# Shaping a minibinder against a bacterial GIY-YIG protein

A tyrosine on one of the target's helices was the landmark of this site, offering both an aromatic ring to pack against and a hydroxyl for hydrogen bonding. Beside it ran a strip of nonpolar side chains, bordered by charged residues and the target's N-terminal segment. The target was a bacterial GIY-YIG domain-containing protein.

Target sequence: MRLDIEWRRLIFLRDASRENLIYNMAVDRLRATAGVYIFGRRWGNQFEALYVGKARNIRGRVRGQLNNLRVMQHLRNAKTGRRFILTGNVITKPGQQLEKCLVLVERALIRYFLSEGHDLVNMQGTRLRRHELLFSGDYPRRFIPRLMFVEKGKGK

The starting design, a three-helix minibinder of 66 residues: MTPIEREAVRVARAITPELTVEQARRAYRAFLRSARARGIDPDADPMGFIFTFAISAFAEVEERRQ

Structure prediction before any mutation:
């Protein structure tokens, strides 16, 4: 299926230790629509994704995540760089189920960032990992791909 | 290939390794033609455009598995 995703400009988080939070932002700058969000860090022209989430209401979910100590501590404990949020609104078409689209977008982003070596965590603050199978030699590429990813903990 | 097409193919295959380079290239070119017909400018947000393409390609593969 073809997915429509409206990416928004990156918004930097600010230190909020004086507010009894690790980071904060003006969450009203986020849309109260369905989509995905990425917490990460930027240094120079480099980026690392640190957390990927989905929500039916990005604004409400992010407001809650700013109080999620495990996720926010992961952001704080990461290497140098400015912490940010990047959001993508998911726009469904007739016949598309929103929750299925959100799951697919979230999974695709997680697969990408893990393949790039990013230090992602889940909602429980557990680092995500996957197994990589790299095939070599002279074999039919239409039969076995050069690189295969096996997700941990999904089984199905 | 243009630099943008090369990066789109790379990202799509990082998400969906079962796509061949040629399959990803054909999918990208179709996606680009459709986007231009709808008045979407890929150069306004190249990385957002690439990710939208690559995620859509992943969703297509996943839907066929169902």
């Amino acid at each position: 299926m073809r997915l429509d995703i409206e990416w928004r400009r990156l918004i930097f988080l600010r230190d909020a230790s004086r507010e009894n939070l690790i980071y904060n932002m003006a969450v009203d700058r986020l849309r109260a629509t369905a989509g995905v969000y990425i917490f990460g860090r930027r240094w120079g022209n480099q980026f690392e994704a640190l957390y990927v989430g989905k929500a039916r209401n990005i604004r409400g979910r992010v407001r809650g995540q700013l109080n999620n100590l495990r996720v926010m501590q992961h952001l704080r404990n990461a290497k140098t760089g400015r912490r940010f949020i990047l959001t993508g609104n998911v726009i469904t078409k007739p016949g598309q189920q929103l929750e299925k689209c959100l799951v697919l977008v979230e999974r695709a982003l997680i697969r990408y960032f893990l393949s790039e070596g990013h230090d992602l965590v889940n909602m429980q603050g557990t680092r995500l990992r996957r197994h990589e199978l790299l095939f070599s030699g002279d074999y039919p590429r239409r039969f076995i791909p050069r690189l295969m990813f096996v997700e941990k903990g999904k089984g199905k | 290939m243009t630099p943008i097409e090369r990066e789109a193919v790379r990202v799509a295959r990082a998400i969906t390794p079962e796509l061949t380079v040629e399959q990803a290239r054909r999918a990208y070119r179709a996606f680009l033609r459709s986007a231009r017909a709808r008045g979407i400018d890929p150069d306004a947000d190249p990385m957002g455009f690439i990710f939208t393409f690559a995620i859509s390609a992943f969703a297509e593969v996943e839907e066929r598995r169902q």

All structures and binding effects described here were computed by a model, and none was measured in an experiment. In each round, a script made one or more swaps in the running best, the most favorable binder up to that point.

## Round 1: P17I and D45L

The loop swaps P17I and D45L together caused a large decrease in predicted affinity. Binder P17 had rested against target F149, whereas binder D45 had no lasting contact with the target. The variant could not be placed reliably. Proline restricts the backbone and aspartate often stabilizes turns, so either swap might have disturbed the arrangement of the helices. The starting design remained the running best.

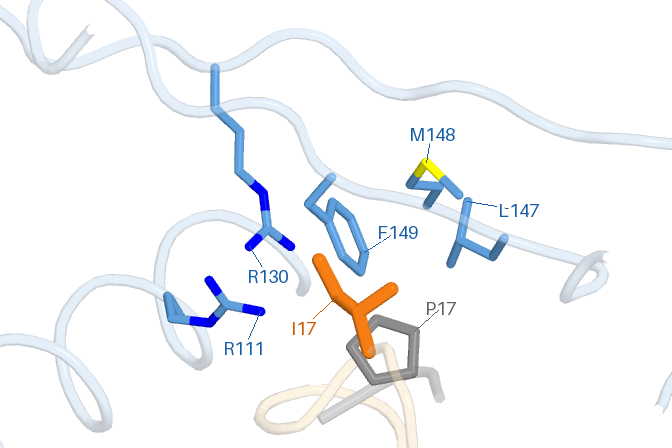
P17I overlaid on the earlier pose, with the old side chain gray, the new one orange and target residues, including R111 and F149, blue. Only one of the repeated predictions is pictured each time, with dashes for its possible hydrogen bonds; the text counts only contacts that most of the models share.

## Round 2: R10K and S56P

With R10K and S56P, the design was far less likely to bind, by the model, and both swaps were dropped. Binder R10 had formed a hydrogen bond with target Y112 and a salt bridge with target E116, while binder S56 had hydrogen-bonded to the backbone of target L3. No dependable complex emerged. Lysine keeps the charge but lacks arginine's broad hydrogen-bonding group, and proline tends to break helices, so either could have been responsible.

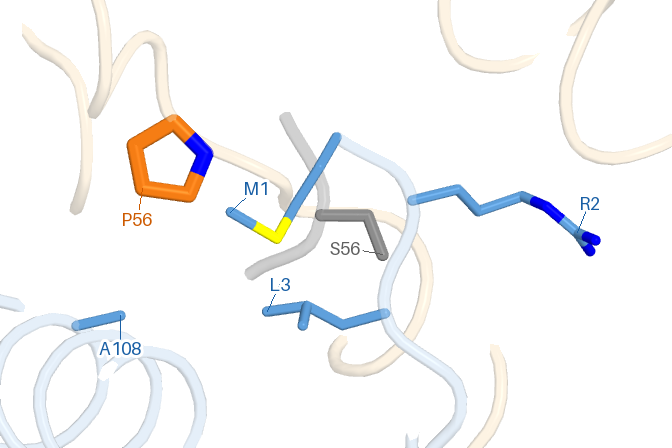
S56P overlaid on the earlier pose, with target M1, R2, L3 and A108.

## Round 3: T52F

T52F was predicted to be strongly deleterious and was discarded. Binder T52, on helix 3, had only grazed target L3 and I5, which might suggest room for something larger. With phenylalanine there, however, the model found no convincing way to dock the binder. The rigid ring probably needed more space than was available.

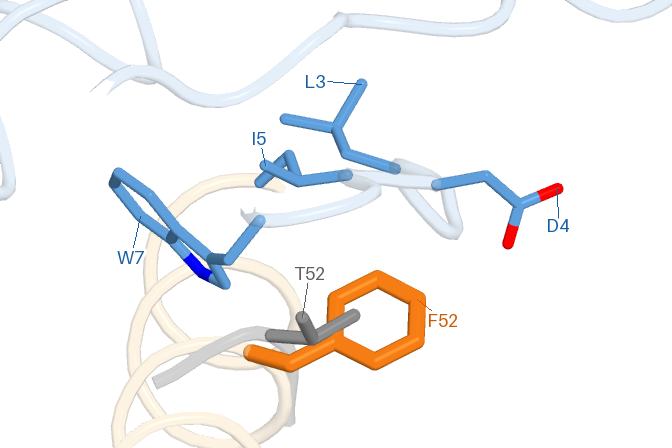
T52F beside target L3, D4, I5 and W7.

## Round 4: I55W

Predicted affinity decreased sharply with I55W, leaving the starting design in place. Binder I55 had nestled among target I5, V105, A108 and L109, a nonpolar patch where a strand meets a helix. The variant's position on the target was uncertain. Tryptophan is also hydrophobic, but its broad, flat rings probably could not fit a space that suited isoleucine.

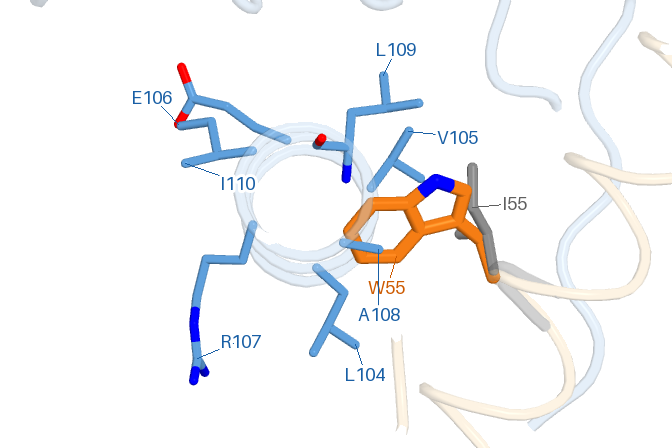
I55W overlaid on the earlier pose, with target residues including V105, A108 and L109.

## Round 5: V11I

V11I brought a large increase in predicted affinity and became the running best. Both valine and isoleucine at this helix 1 position lay against target Y112. Elsewhere, binder T52 settled onto target I5, and binder R38 approached the similarly charged target K93. The extra carbon may have adjusted the packing in this particular design, although the contacts did not readily explain so large a gain.

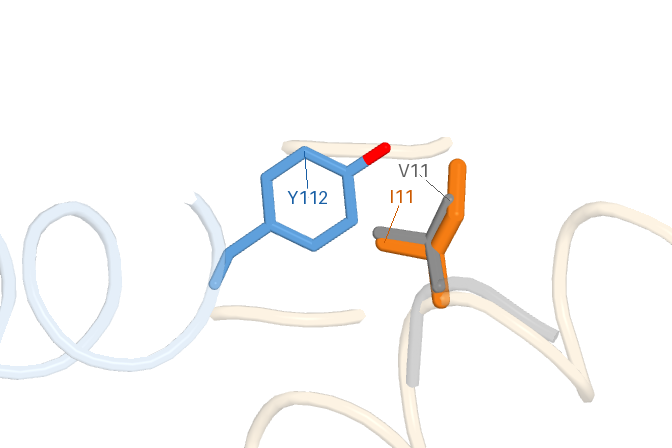
V11I next to target Y112.

## Round 6: S56F

By the model, S56F made binding far less likely, so serine was retained. Binder S56 had hydrogen-bonded to the backbone of target L3, and the variant had no trustworthy docked structure. Phenylalanine lacks a hydroxyl and adds considerable bulk. A need for a small polar residue here would also fit round 2, although proline was not tested alone.

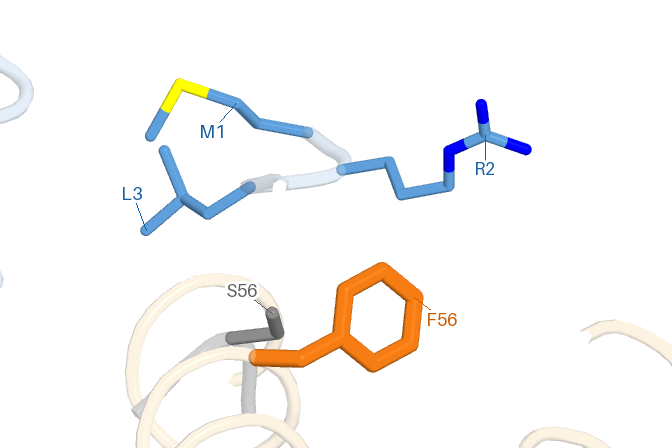
S56F alongside target M1, R2 and L3.

## Round 7: S34E

S34E was predicted to be beneficial and was carried forward with V11I. In the running best, binder S34 on helix 2 had made a hydrogen bond to target R2. Glutamate replaced this with a salt bridge to the same arginine. The gain plausibly came from giving a positive side chain a negative partner in place of a neutral one.

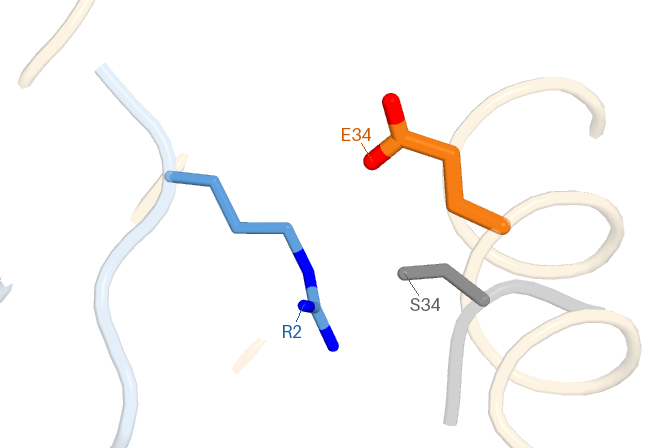
S34E with target R2.

## Round 8: F51L

F51L decreased predicted affinity and was not kept. Binder F51 had lain against target W7 and Y112, and leucine still reached both. However, binder A14 lost contact with target Y112, and binder I55 with target W7. The larger, flat phenyl ring may have supported the surrounding packing better. A swap can preserve its own contacts while disturbing those of other residues.

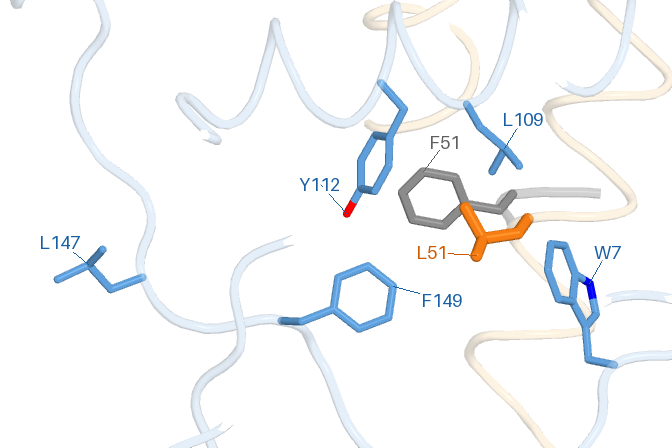
F51L among target W7, L109, Y112, L147 and F149.

## Round 9: F51E and E63Q

The pair F51E and E63Q was predicted to be highly deleterious, and the running best stood. Binder F51 had contacted target W7 and Y112, and binder E63 had leaned on target M1. The model could not settle on a placement for the variant. Burying a carboxylate among aromatic rings is costly because it must shed water, which made F51E the likelier cause, but the two swaps were not separated.

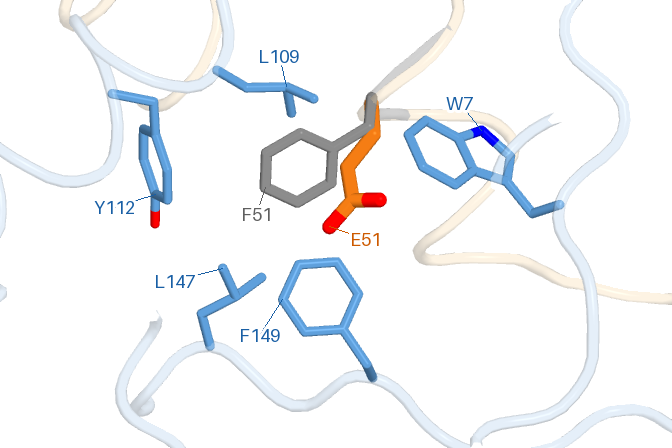
F51E overlaid on the earlier pose, with target residues including W7, L109 and Y112.

## Round 10: I11V and A30E

Predicted affinity increased when I11V and A30E were made together. Binder A30 had lacked a stable partner, whereas E30 formed a salt bridge with target R2. Binder position 11, back to valine, still touched target Y112. The binder shifted, so that its E60 also paired with target R2 and its R38 no longer sat near that like charge. Binder I55 lost contact with target W7.

A more negative environment around target R2 was a reasonable explanation, though neither swap was isolated on this background. Given round 5, the result did not show that valine was preferable to isoleucine. Both swaps entered the running best, joining S34E.

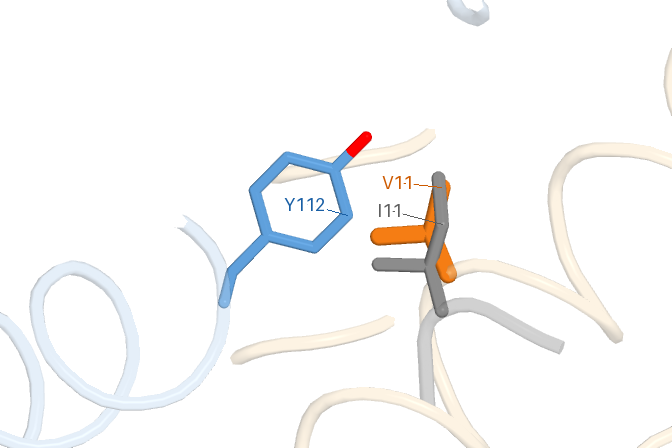
I11V next to target Y112.

## Round 11: P17L

P17L left the design less likely to bind, by the model, and was set aside. Binder P17 had by now only brushed target R111. Leucine made contact with target F143, and the binder moved on the target. The new hydrophobic contact may not have compensated for losing proline's restraint on the loop, a reading also consistent with round 1.

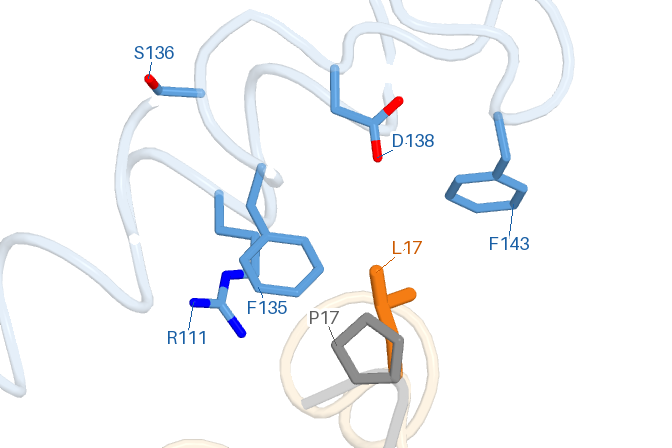
P17L with target residues including R111, F135 and F143.

## Round 12: E34R and E60M

A steep decrease in predicted affinity followed E34R and E60M, and neither was adopted. Binder E34 and E60 had each formed a salt bridge with target R2, and the variant yielded no reliable complex. One swap reversed a negative charge and the other removed one. Together they probably undid the charge complementarity around that arginine, though their separate shares were unknown.

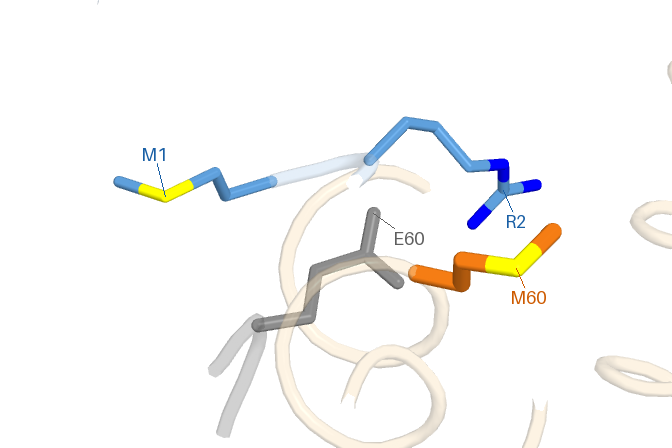
E60M overlaid on the earlier pose, with target M1 and R2.

## Round 13: F58Y

F58Y was predicted to be roughly neutral, so the running best kept phenylalanine. Binder F58 had spread across target L104, R107, A108 and R111, a surface on which the arginines' carbon chains can also provide packing. Tyrosine kept these contacts apart from target L104. The ring seemed to be the useful feature, with the hydroxyl tolerated but adding no clear benefit.

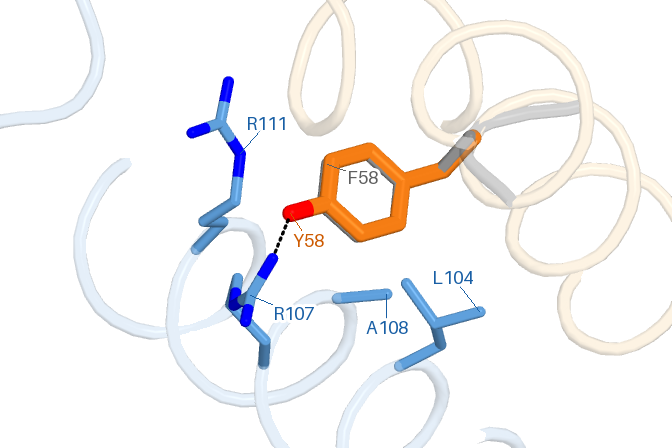
F58Y with target L104, R107, A108 and R111.

## Round 14: E7I

With E7I, predicted affinity decreased, and the swap was rejected. Neither side chain at binder position 7 made a persistent contact with the target, yet binder R10 lost its hydrogen bond to target Y112. Binder E7 sat about one helical turn from R10 and may have helped orient it through charge attraction. That link was an inference, but it suggested how a residue outside the interface could matter.

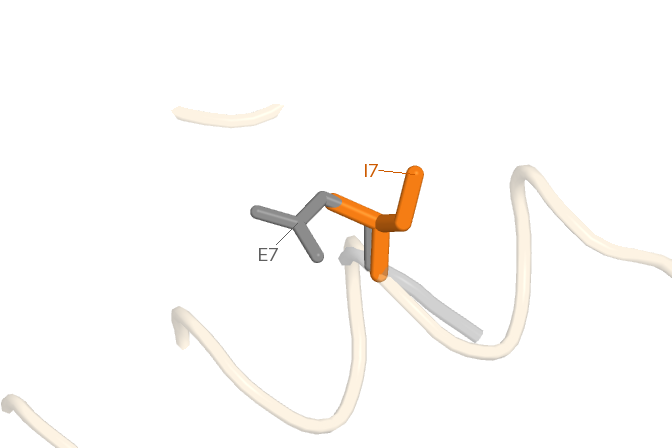
E7I with the old binder overlaid on the new pose and no target residue near enough to draw.

## Round 15: R10I

The model judged binding less likely with R10I, so arginine stayed. Binder R10 had supplied a hydrogen bond to target Y112 and a salt bridge to target E116. Isoleucine can form neither with its side chain, and it merely skimmed target R141 as the binder repositioned. Losing those polar links was the simplest explanation.

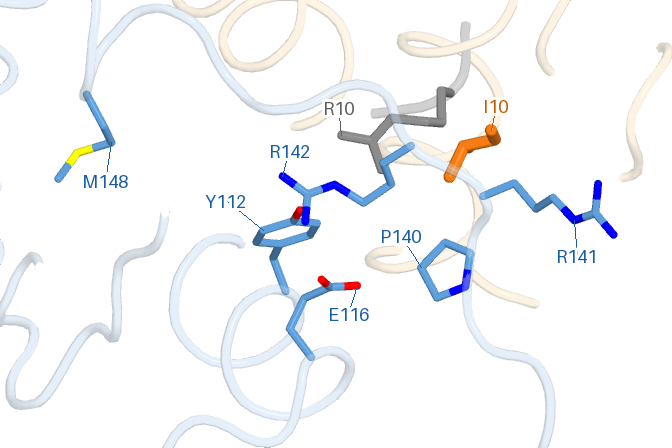
R10I with target residues including Y112, E116 and R141.

## Round 16: F58V

F58V was predicted to be severely deleterious and went no further. Binder F58 had covered target L104, R107, A108 and R111, whereas the valine variant could not be docked with any certainty. Valine was probably too short to span that surface, and its branching near the backbone is also less favorable in a helix. Together with the tolerance of tyrosine, this pointed to a preference for an aromatic ring.

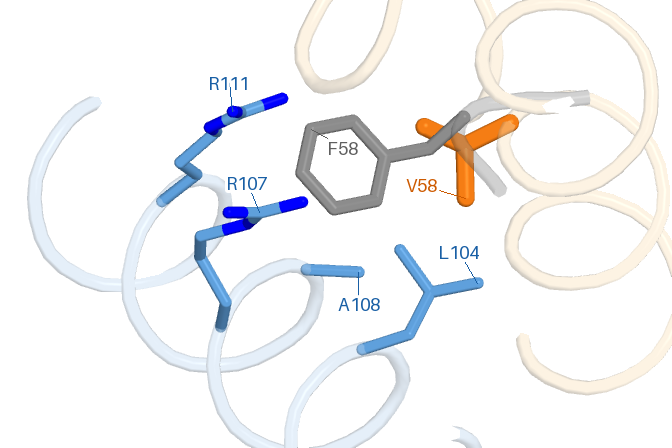
F58V with target L104, R107, A108 and R111.

## Round 17: M47I and F51I

Combining M47I and F51I greatly decreased predicted affinity, and the running best was unchanged. Binder position 47 had no consistent target contact before or after. At binder position 51, isoleucine still met target Y112 but no longer reached target W7. The binder shifted, its R10 and A14 lost their contacts with target Y112, and the backbone of its G48 lost a hydrogen bond to target W7.

Loss of the ring would fit rounds 8 and 9, but M47I could also have contributed by altering helix 3.

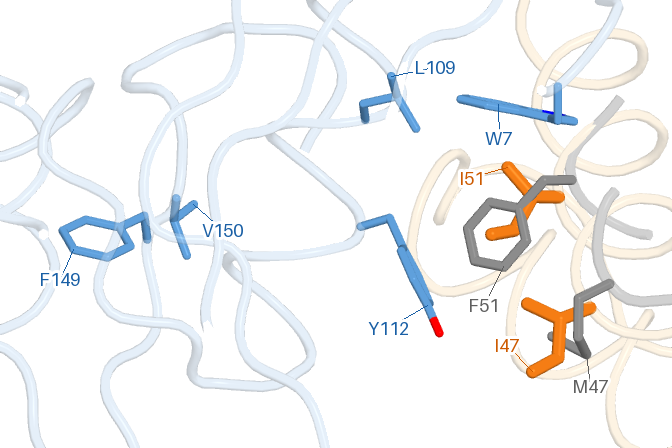
F51I and M47I with target residues including W7, L109 and Y112.

## The resulting design

The best design overall came from round 10: MTPIEREAVRVARAITPELTVEQARRAYREFLREARARGIDPDADPMGFIFTFAISAFAEVEERRQ

It differed from the start only by A30E and S34E, since position 11 had returned to valine. Its predicted affinity was far higher than that of the starting design, and the model was confident in its interface.

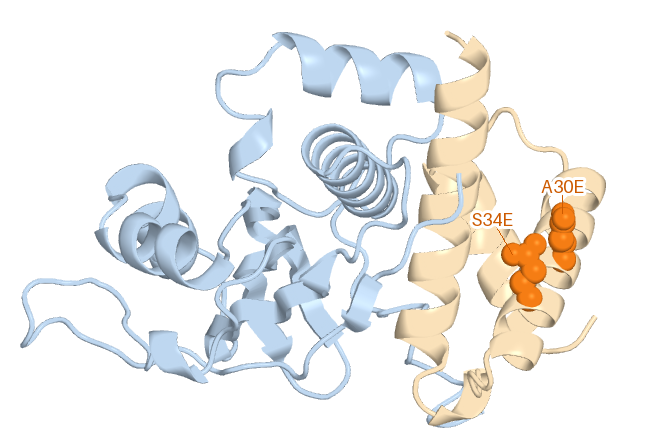
The whole final complex, with the target pale blue, the binder pale orange and the side chains that differ from the start as orange spheres.

## What this target wants from a binder

The predictions favored a closely fitted nonpolar face on binder helix 3. Phenylalanine suited binder position 51, against target W7 and Y112, and isoleucine suited position 55, among target I5, V105, A108 and L109. Binder position 58 accepted phenylalanine or tyrosine over target R107, A108 and R111. Small polar residues were preferred at binder positions 52 and 56, where threonine hydrogen-bonded to target W7 and serine to the backbone of target L3.

Around target Y112, the favored design packed binder V11, A14 and I15 against the tyrosine, while binder R10 linked it to target E116. Isoleucine at binder position 11 was strongly favored in the starting background but was never tried alongside E30. Around target R2, the predictions favored negative charge, supplied by binder E30, E34 and E60.

The changes to avoid, by the model, were large rings at binder positions 52, 55 and 56, loss of the rings at 51 and 58, and stripping the acidic partners from target R2. The predictions also disfavored the hydrophobic replacements tried for binder R10, E7 and P17, even though the latter two made little or no contact with the target in the final design.